The target is a nuclear transport factor 2 family protein from Actinomycetota: MSAPNESPAVTVARAHVDAWSNHDYVTARTGLAPDVHVTAITTMPFPPPTDLTGADDYMTGLIQFAQAVVPGSAQIIASTGDARNALIMLTVEADFGAGKVTLPGSRLYLLDDDSKIKSEHVVFYAAR

The starting binder is a nanobody: EVQLVESGGGLVQAGGSLRLSCVASGIGVLLIWMAWYRQPPGNERDWVATILGIVTNYADSVKGRFTVSRDNAKNTLYLQMNSLEPEDTATYYCWDFFLDIWGQGTLVTVSS

Modelled complex:
């Protein structure tokens, strides 16, 4: 669901979130620059930030997380952005084998000139 | 209920090797972001190594000596510890970030 007059990068980021959270990995992959870079961090002091580069490795990590996410469960709590940058604050429901939990998270997406995601910074909040 | 159980600890001489295992119980368990921590006697838990997807990270004190790996078919996380030093003496714990569960720990004692 897109709002009228939302920033261009937010529109792209919403579509990406909708795609992977509903297990539409073909669509999620097409939104990535080939050399996309992602940094994953937690609210814990360790481990240190985890970086990877490349759409193949990005999608491998994304699918491993997203397979636990209940399709249709993503809720964007807040978003802000401009032509190139989007910050998405969201929750998803996920089940890692011990029952459903609600996971909050934050994702910062930066776009290249072709409106492809060239970088992502994701914060995973500690469970509980 | 999902549980993590560590094993493979014991007494080893400096320069030796041990392999720790962390086995997850349960059918349909997804172990995505896991780590090894250690608690030296009288000290806080220190981060040792992390595996997220295919990416591994290590504390500076163990780089080149320790290797984390996992076998998804067996729901098992491993820590291969080589060139052990007395300073590696600790209780070693495995942890899963998304499930927020810890194992009971396995004691490693490295004698000089």
């Amino acid at each position: 669901m897109s709002a009228p007059n939302e920033s261009p990068a937010v529109t792209v980021a919403r579509a990406h979130v909708d795609a992977w959270s509903n297990h539409d990995y073909v669509t999620a992959r097409t939104g990535l620059a080939p050399d996309v870079h992602v940094t994953a961090i937690t609210t814990m002091p360790f481990p240190p930030p985890t970086d990877l580069t490349g759409a193949d490795d990005y999608m491998t990590g994304l699918i491993q997380f997203a397979q636990a996410v209940v399709p249709g469960s993503a809720q964007i709590i807040a978003s802000t952005g401009d032509a190139r940058n989007a910050l998405i604050m969201l929750t998803v429901e996920a089940d890692f084998g011990a029952g459903k939990v609600t996971l909050p998270g934050s994702r910062l997406y930066l776009l290249d000139d072709d409106s492809k995601i060239k970088s992502e910074h994701v914060v995973f909040y500690a469970a509980r | 209920e999902v549980q993590l159980v560590e094993s493979g600890g014991g007494l080893v001489q400096a320069g030796g090797s041990l392999r720790l295992s962390c086995v997850a119980s349960g059918i349909g368990v997804l172990l995505i972001w896991m780590a090894w921590y250690r608690q030296p006697p009288g000290n806080e838990r220190d981060w040792v190594a992390t595996i997220l997807g295919i990416v591994t990270n290590y504390a500076d004190s163990v780089k080149g000596r320790f290797t984390v790996s996992r076998d998804n078919a067996k729901n098992t996380l491993y820590l291969q510890m080589n060139s052990l030093e007395p300073e590696d003496t600790a209780t070693y714990y495995c942890w899963d970030f998304f499930l927020d569960i810890w194992g009971q720990g396995t004691l490693v004692t490295v004698s000089s």

Both chains are numbered sequentially, without an antibody numbering scheme. The site on the target comprises a helix bearing Q64 and F65, strand residues including T42, L103 and F124, and loops around M44, F96 and A126. The nanobody meets this largely nonpolar surface with all three CDR loops and part of its framework. Every structure and outcome described here reflects a computed view of the interface, and none is a laboratory measurement. Each mutant is compared with its parent, the best design up to that point.

The first mutant combines L30I, F97Y and D100I. In CDR1, L30 rests against target Q67, A68 and F96; in CDR3, F97 contacts target T42, M44, F124, Y125 and A126, and D100 touches A127. Introduced into this binder, the replacements are a predicted setback for binding. I30 and I100 preserve the old contacts, whereas Y97 keeps only M44. This casts suspicion on the tyrosine, although its effect is not isolated here.

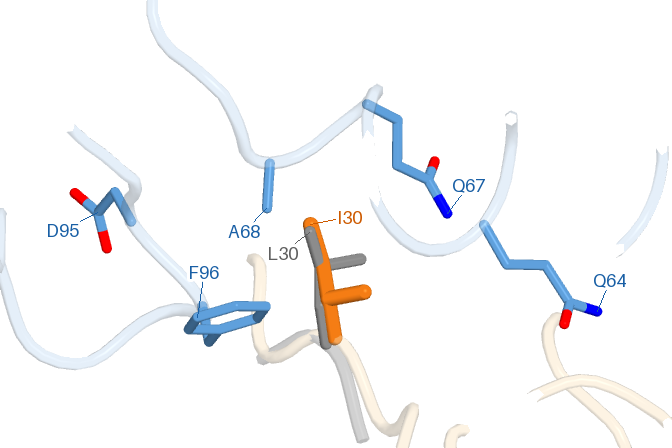
L30I is shown near target Q67, A68 and F96, with the old side chain gray, the new one orange and target residues blue. Dashes in these pictures mark polar contacts in a single prediction; a bond that most other predictions lack is treated as absent in the text.

F97P replaces the same ring, which spans the target from T42 and M44 to F124, Y125 and A126. This change in the binder is expected to lower affinity. Proline touches A126 and makes a backbone hydrogen bond with target A127, but is probably too small to cover the vacated surface.

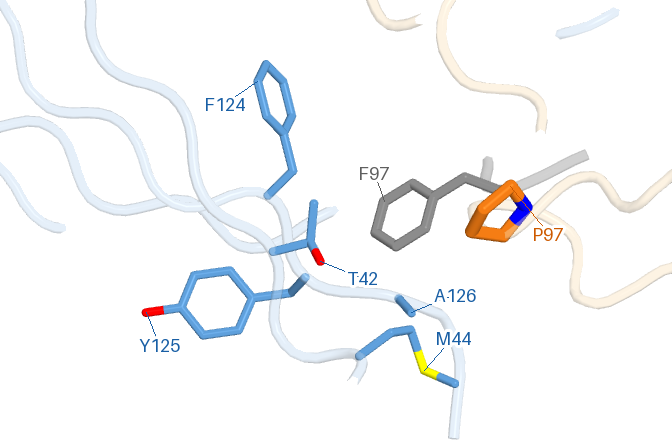
F97P is shown with target T42, M44, F124, Y125 and A126.

Consider next L99V, which shortens a CDR3 leucine lying against target F96. It is predicted to hurt binding severely. The mutant cannot be placed reliably on the target, so no new contacts explain the result. Valine branches close to the backbone and may disturb the shape of the loop.

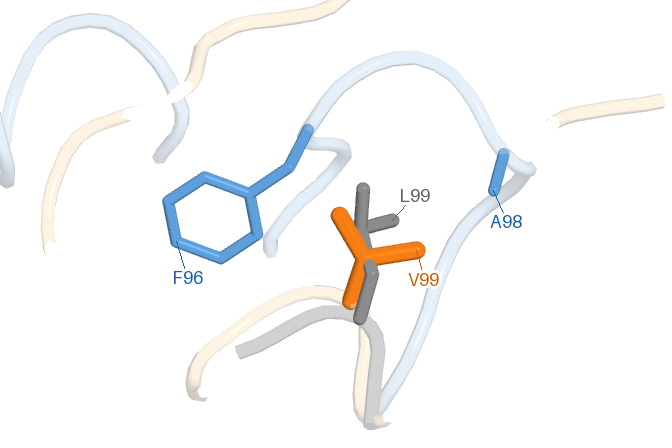
L99V is shown beside target F96 and A98.

G28F puts a large ring on a CDR1 glycine that only grazes target F96 and G97. With this replacement, the modelled association seems to deteriorate. The phenylalanine makes the same marginal contacts, suggesting that the loop must accommodate hydrophobic bulk and gains no packing in return.

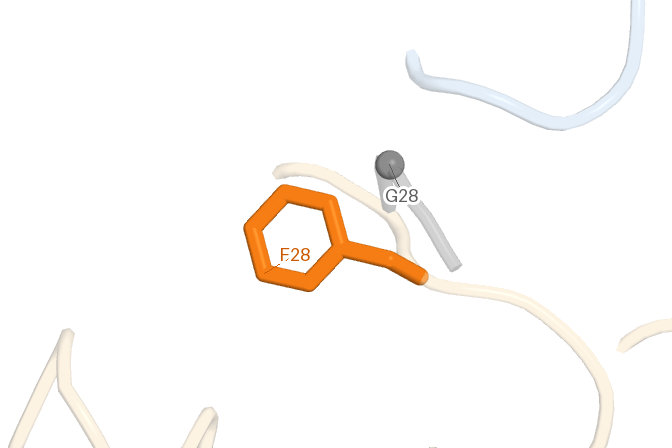
G28F is shown, with no target residue near enough to be drawn.

G28H gives that glycine, at the fringe of target F96 and G97, a smaller and more polar ring. The computed outcome for engagement of the target is essentially no change. Histidine merely brushes G97, and appears to be tolerated without contributing. The starting design remains the parent.

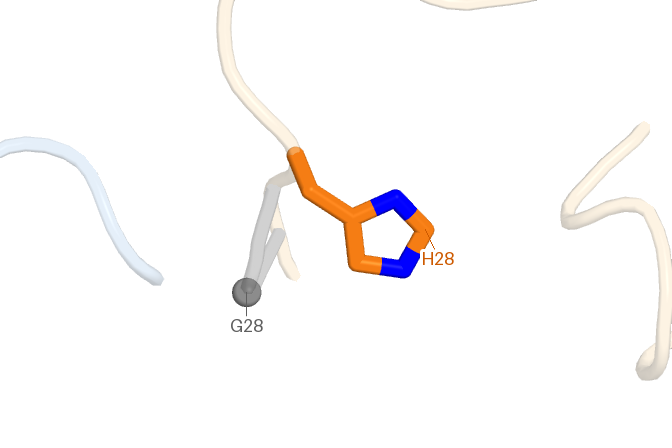
G28H is shown with the parent laid onto the new pose and no target residue within drawing range.

F97R and F98I alter adjacent CDR3 rings, the first lying on the target patch around M44 and F124, the second against F65, F96, L103 and F124. Introduced together, they are a major setback for predicted binding. No dependable complex emerges. Placing a charge on a mostly nonpolar patch while shrinking its neighbour is a plausible cause, but the two effects cannot be separated.

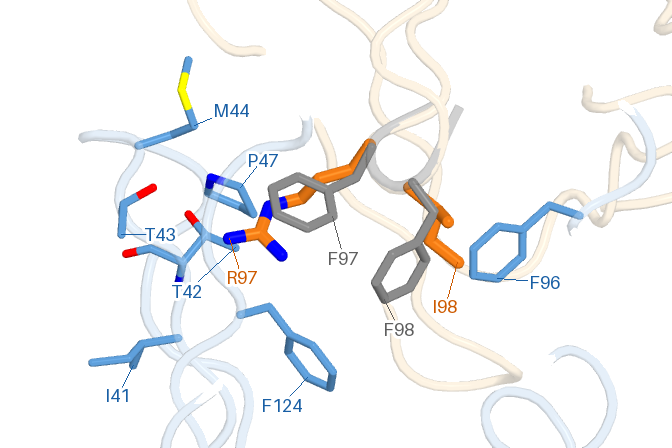
F97R and F98I are laid onto the parent's pose, near target T42, M44, F96 and F124.

G26S changes a CDR1 residue with no stable target contact, and the accompanying L52F enlarges a CDR2 leucine that touches target T50. The pair is expected to raise affinity, and the mutant becomes the parent. S26 still has no consistent partner, and F52 only skims target T50 and G61. The contacts therefore neither explain the gain nor assign it to one replacement.

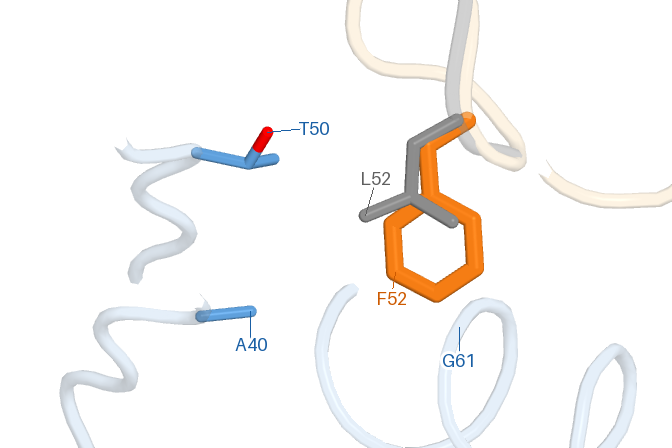
L52F is shown with target A40, T50 and G61.

Now take L30K, I32V and G53A together. Binder L30 contacts target Q67, A68 and F96, I32 lies against Q64 and F96, and G53 just reaches Q64. The combination is predicted to help binding and is carried forward. K30 retains the leucine's contacts, including a backbone hydrogen bond to F96, while V32 adds target F65. The backbone of A53 and binder R70 both gain hydrogen bonds to Q64. A closer fit to the helix probably underlies the improvement, though no single replacement can be credited.

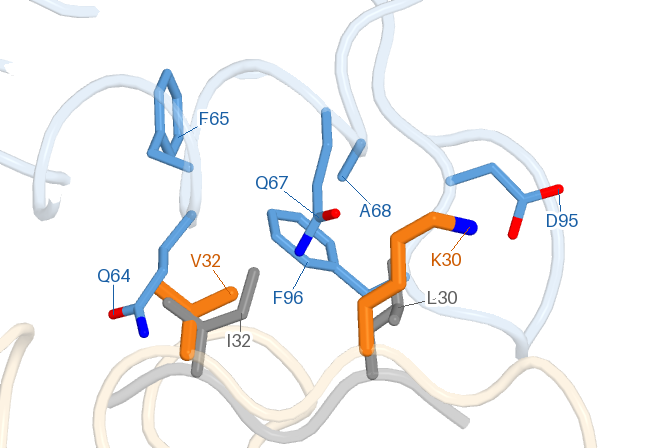
L30K and I32V are shown with target Q64, F65, Q67, A68 and F96.

V29I and F98N change a CDR1 valine that lightly touches target F96 and G97, and the ring seated among target F65, F96, L103 and F124. With these replacements, the modelled association seems to deteriorate sharply. I29 settles against G97, but N98 keeps only F96 and loses the parent's backbone hydrogen bond to target A127. A small polar amide in this hydrophobic cluster is the likelier of the two causes.

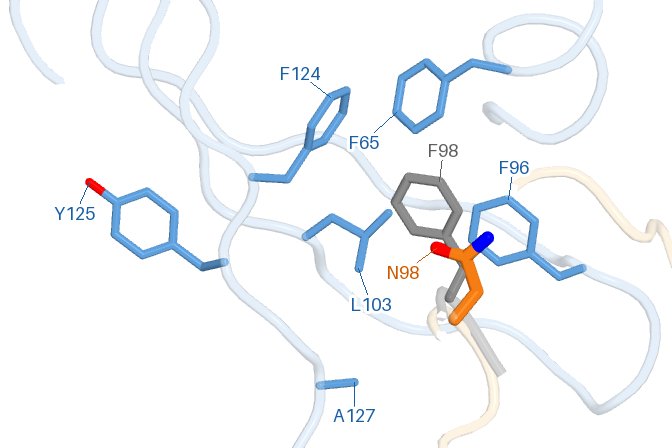
F98N is shown among target F65, F96, L103, F124 and A127.

G28H returns alongside V32T, which alters a valine in contact with target Q64, F65 and F96; the glycine still only grazes F96 and G97. The computed outcome for engagement is a loss. H28 stays peripheral, T32 loses F65, and binder K30 parts from target Q67. Since histidine was neutral in an earlier parent, the cost may lie in exchanging a methyl group for a hydroxyl beside aromatic rings.

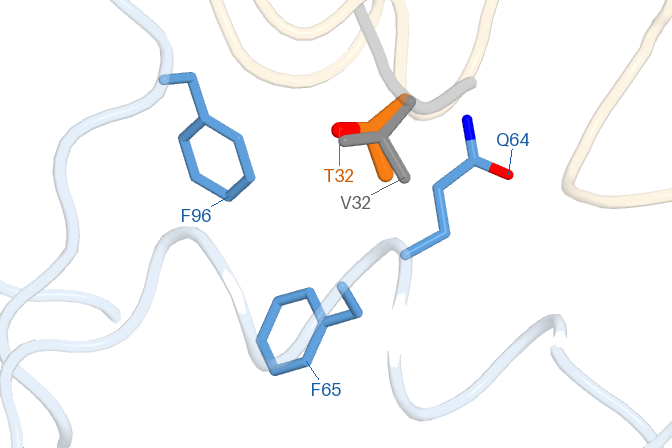
V32T is shown with target Q64, F65 and F96.

F97Y, now alone, adds a hydroxyl to the ring covering target T42, M44, F124, Y125 and A126. Introduced into this binder, it is a predicted setback for binding. The tyrosine forms hydrogen bonds to the backbone of F124 and A126 but gives up M44 and Y125. The new bonds apparently fail to repay the lost packing and the cost of removing water from the hydroxyl.

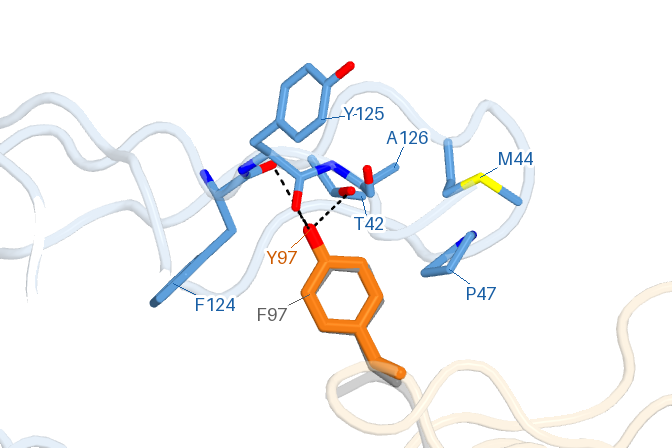
F97Y is shown with target T42, M44, F124, Y125 and A126.

L99P exchanges the leucine resting on target F96 for proline. This replacement is expected to lower affinity greatly. P99 leaves F96 and makes only glancing contact with target A127. As with valine, shorter reach and a more restricted backbone may both be responsible.

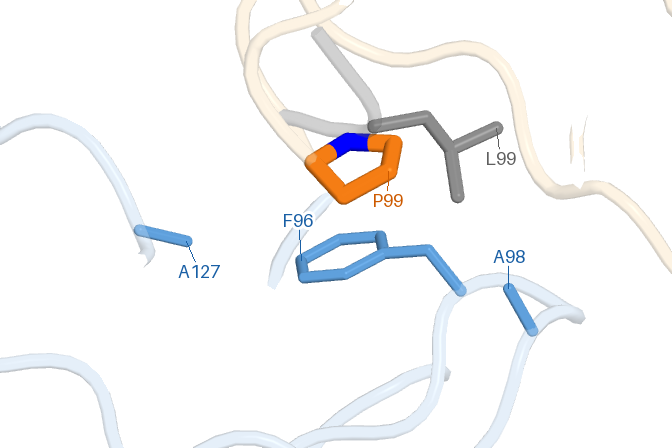
L99P is shown with target F96, A98 and A127.

Consider V32L, F97Y and D100Q in combination. In the parent, V32 meets target Q64, F65 and F96, F97 covers the patch around M44 and Y125, and D100 scarcely reaches target R128. The set is predicted to hurt binding. L32 loses F96, Y97 again trades some packing for hydrogen bonds to the target backbone, and Q100 stays at the margin. Binder K30 also loses target Q67 and A68, so the larger leucine may displace CDR1, although the tyrosine is already unfavourable alone.

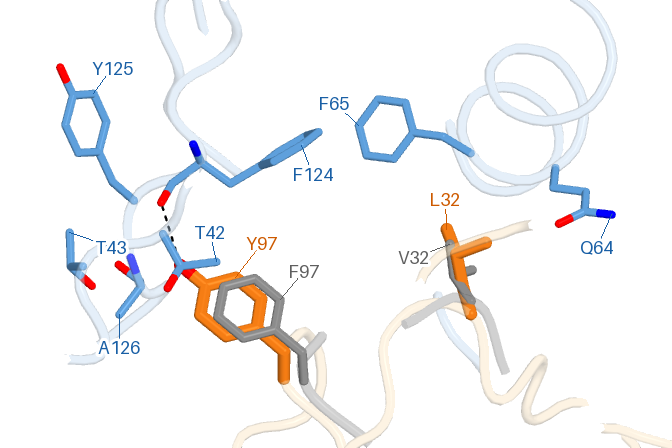
F97Y and V32L are shown with target T42, Q64, F65, F124 and A126.

K30R conserves the charge of a lysine lying along target Q67, A68 and F96. With arginine, the modelled association seems to hold, and the parent is retained. All three contacts persist, as does the backbone hydrogen bond to F96. The aliphatic stem and backbone probably matter more here than the shape of the charged tip.

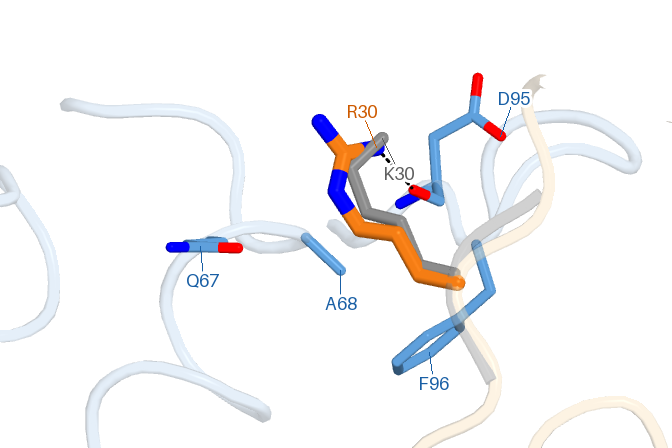
K30R is shown with target Q67, A68, D95 and F96.

D100E lengthens an acidic residue that only brushes target R128. The computed outcome for engagement is no appreciable change, and aspartate stays. Glutamate lies against target A126, A127 and R128, with hydrogen bonds to the backbone of the last two. These contacts at the end of the target chain may be too exposed or mobile to add much.

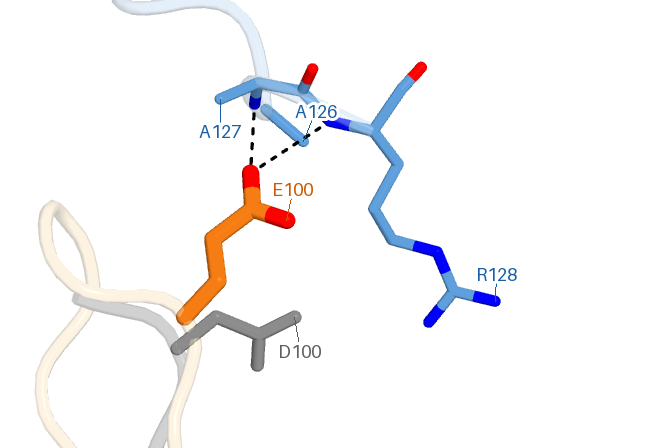
D100E is shown with target A126, A127 and R128.

G28N places a small amide on the glycine bordering target F96 and G97. Introduced into this binder, it is a predicted improvement for binding and is kept. The pose shifts, and N28 makes a backbone hydrogen bond with the backbone of F96. Binder K30 leaves target Q67 and A68 and bonds through its backbone to Q64, while binder L31 comes against Q67 and F96. Asparagine readily adopts turn conformations otherwise typical of glycine, so it may support a CDR1 arrangement that histidine and phenylalanine do not.

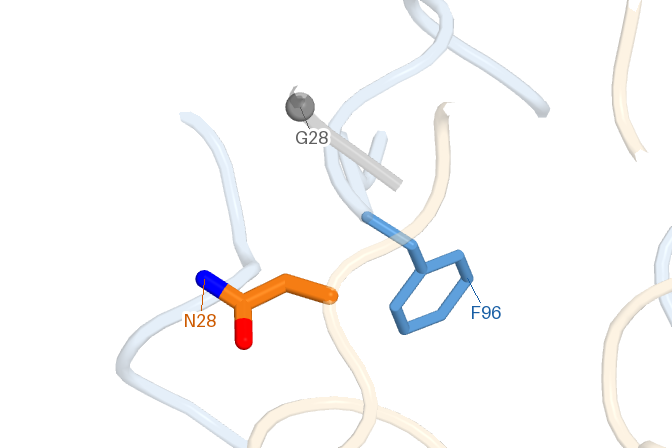
G28N is shown beside target F96, with the parent laid onto the new pose.

F98Y adds a hydroxyl to the ring that now contacts target F65, F96 and L103. This replacement is expected to lower affinity. Y98 keeps those partners and the backbone hydrogen bond to target A127, and even adds F124. In CDR2, however, F52 loses target T42 and P47, and I54 loses target L52. Accommodating the hydroxyl may therefore cost packing elsewhere.

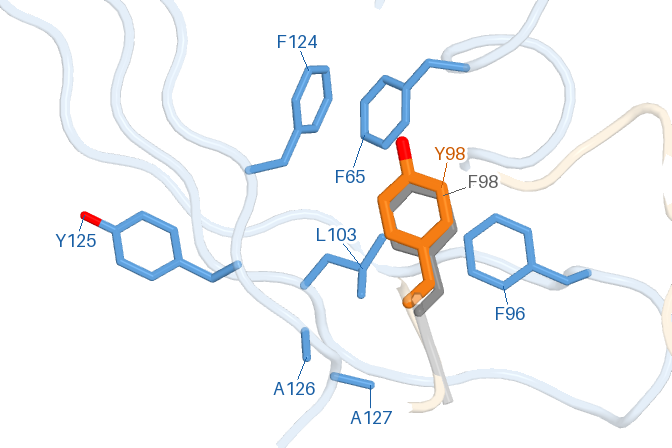
F98Y is shown among target F65, F96, L103, F124 and A127.

The best design overall carries G26S, G28N, L30K, I32V, L52F and G53A. It is predicted to bind far better than the starting nanobody, with moderate confidence in the modelled interface. Its sequence is: EVQLVESGGGLVQAGGSLRLSCVASSINVKLVWMAWYRQPPGNERDWVATIFAIVTNYADSVKGRFTVSRDNAKNTLYLQMNSLEPEDTATYYCWDFFLDIWGQGTLVTVSS

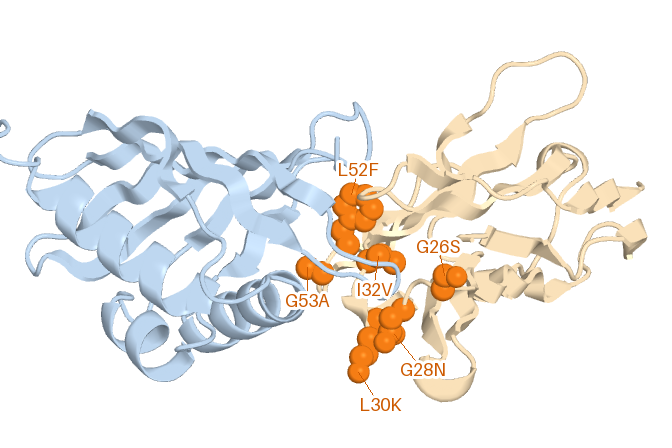
The final complex is shown with the target pale blue, the binder pale orange and side chains that differ from the start as orange spheres.

Against this target, the predictions favour a hydrophobic CDR3 core. Binder F97 covers target T42, M44 and F124 through A126, F98 sits among F65, F96 and L103, and L99 lies against V101 in the final pose. Binder W33 and W47, never varied, extend the packing over target F124 and the loop from F46 to P48. In CDR1, the preference is for asparagine at 28 and a compact nonpolar valine at 32, both engaging target F96, with a long side chain such as lysine or arginine acceptable at 30. S26, F52 and A53 also belong to the favoured design, though, like K30 and V32, they enter only in combinations.

The predictions argue against polar groups at binder positions 97 and 98, even a tyrosine hydroxyl, and against proline at 97 or 99, valine at 99 and phenylalanine at 28. Extra contacts from position 100 bring no evident benefit. They favour preserving the CDR3 core while refining how CDR1 and CDR2 fit the target around Q64 and F96.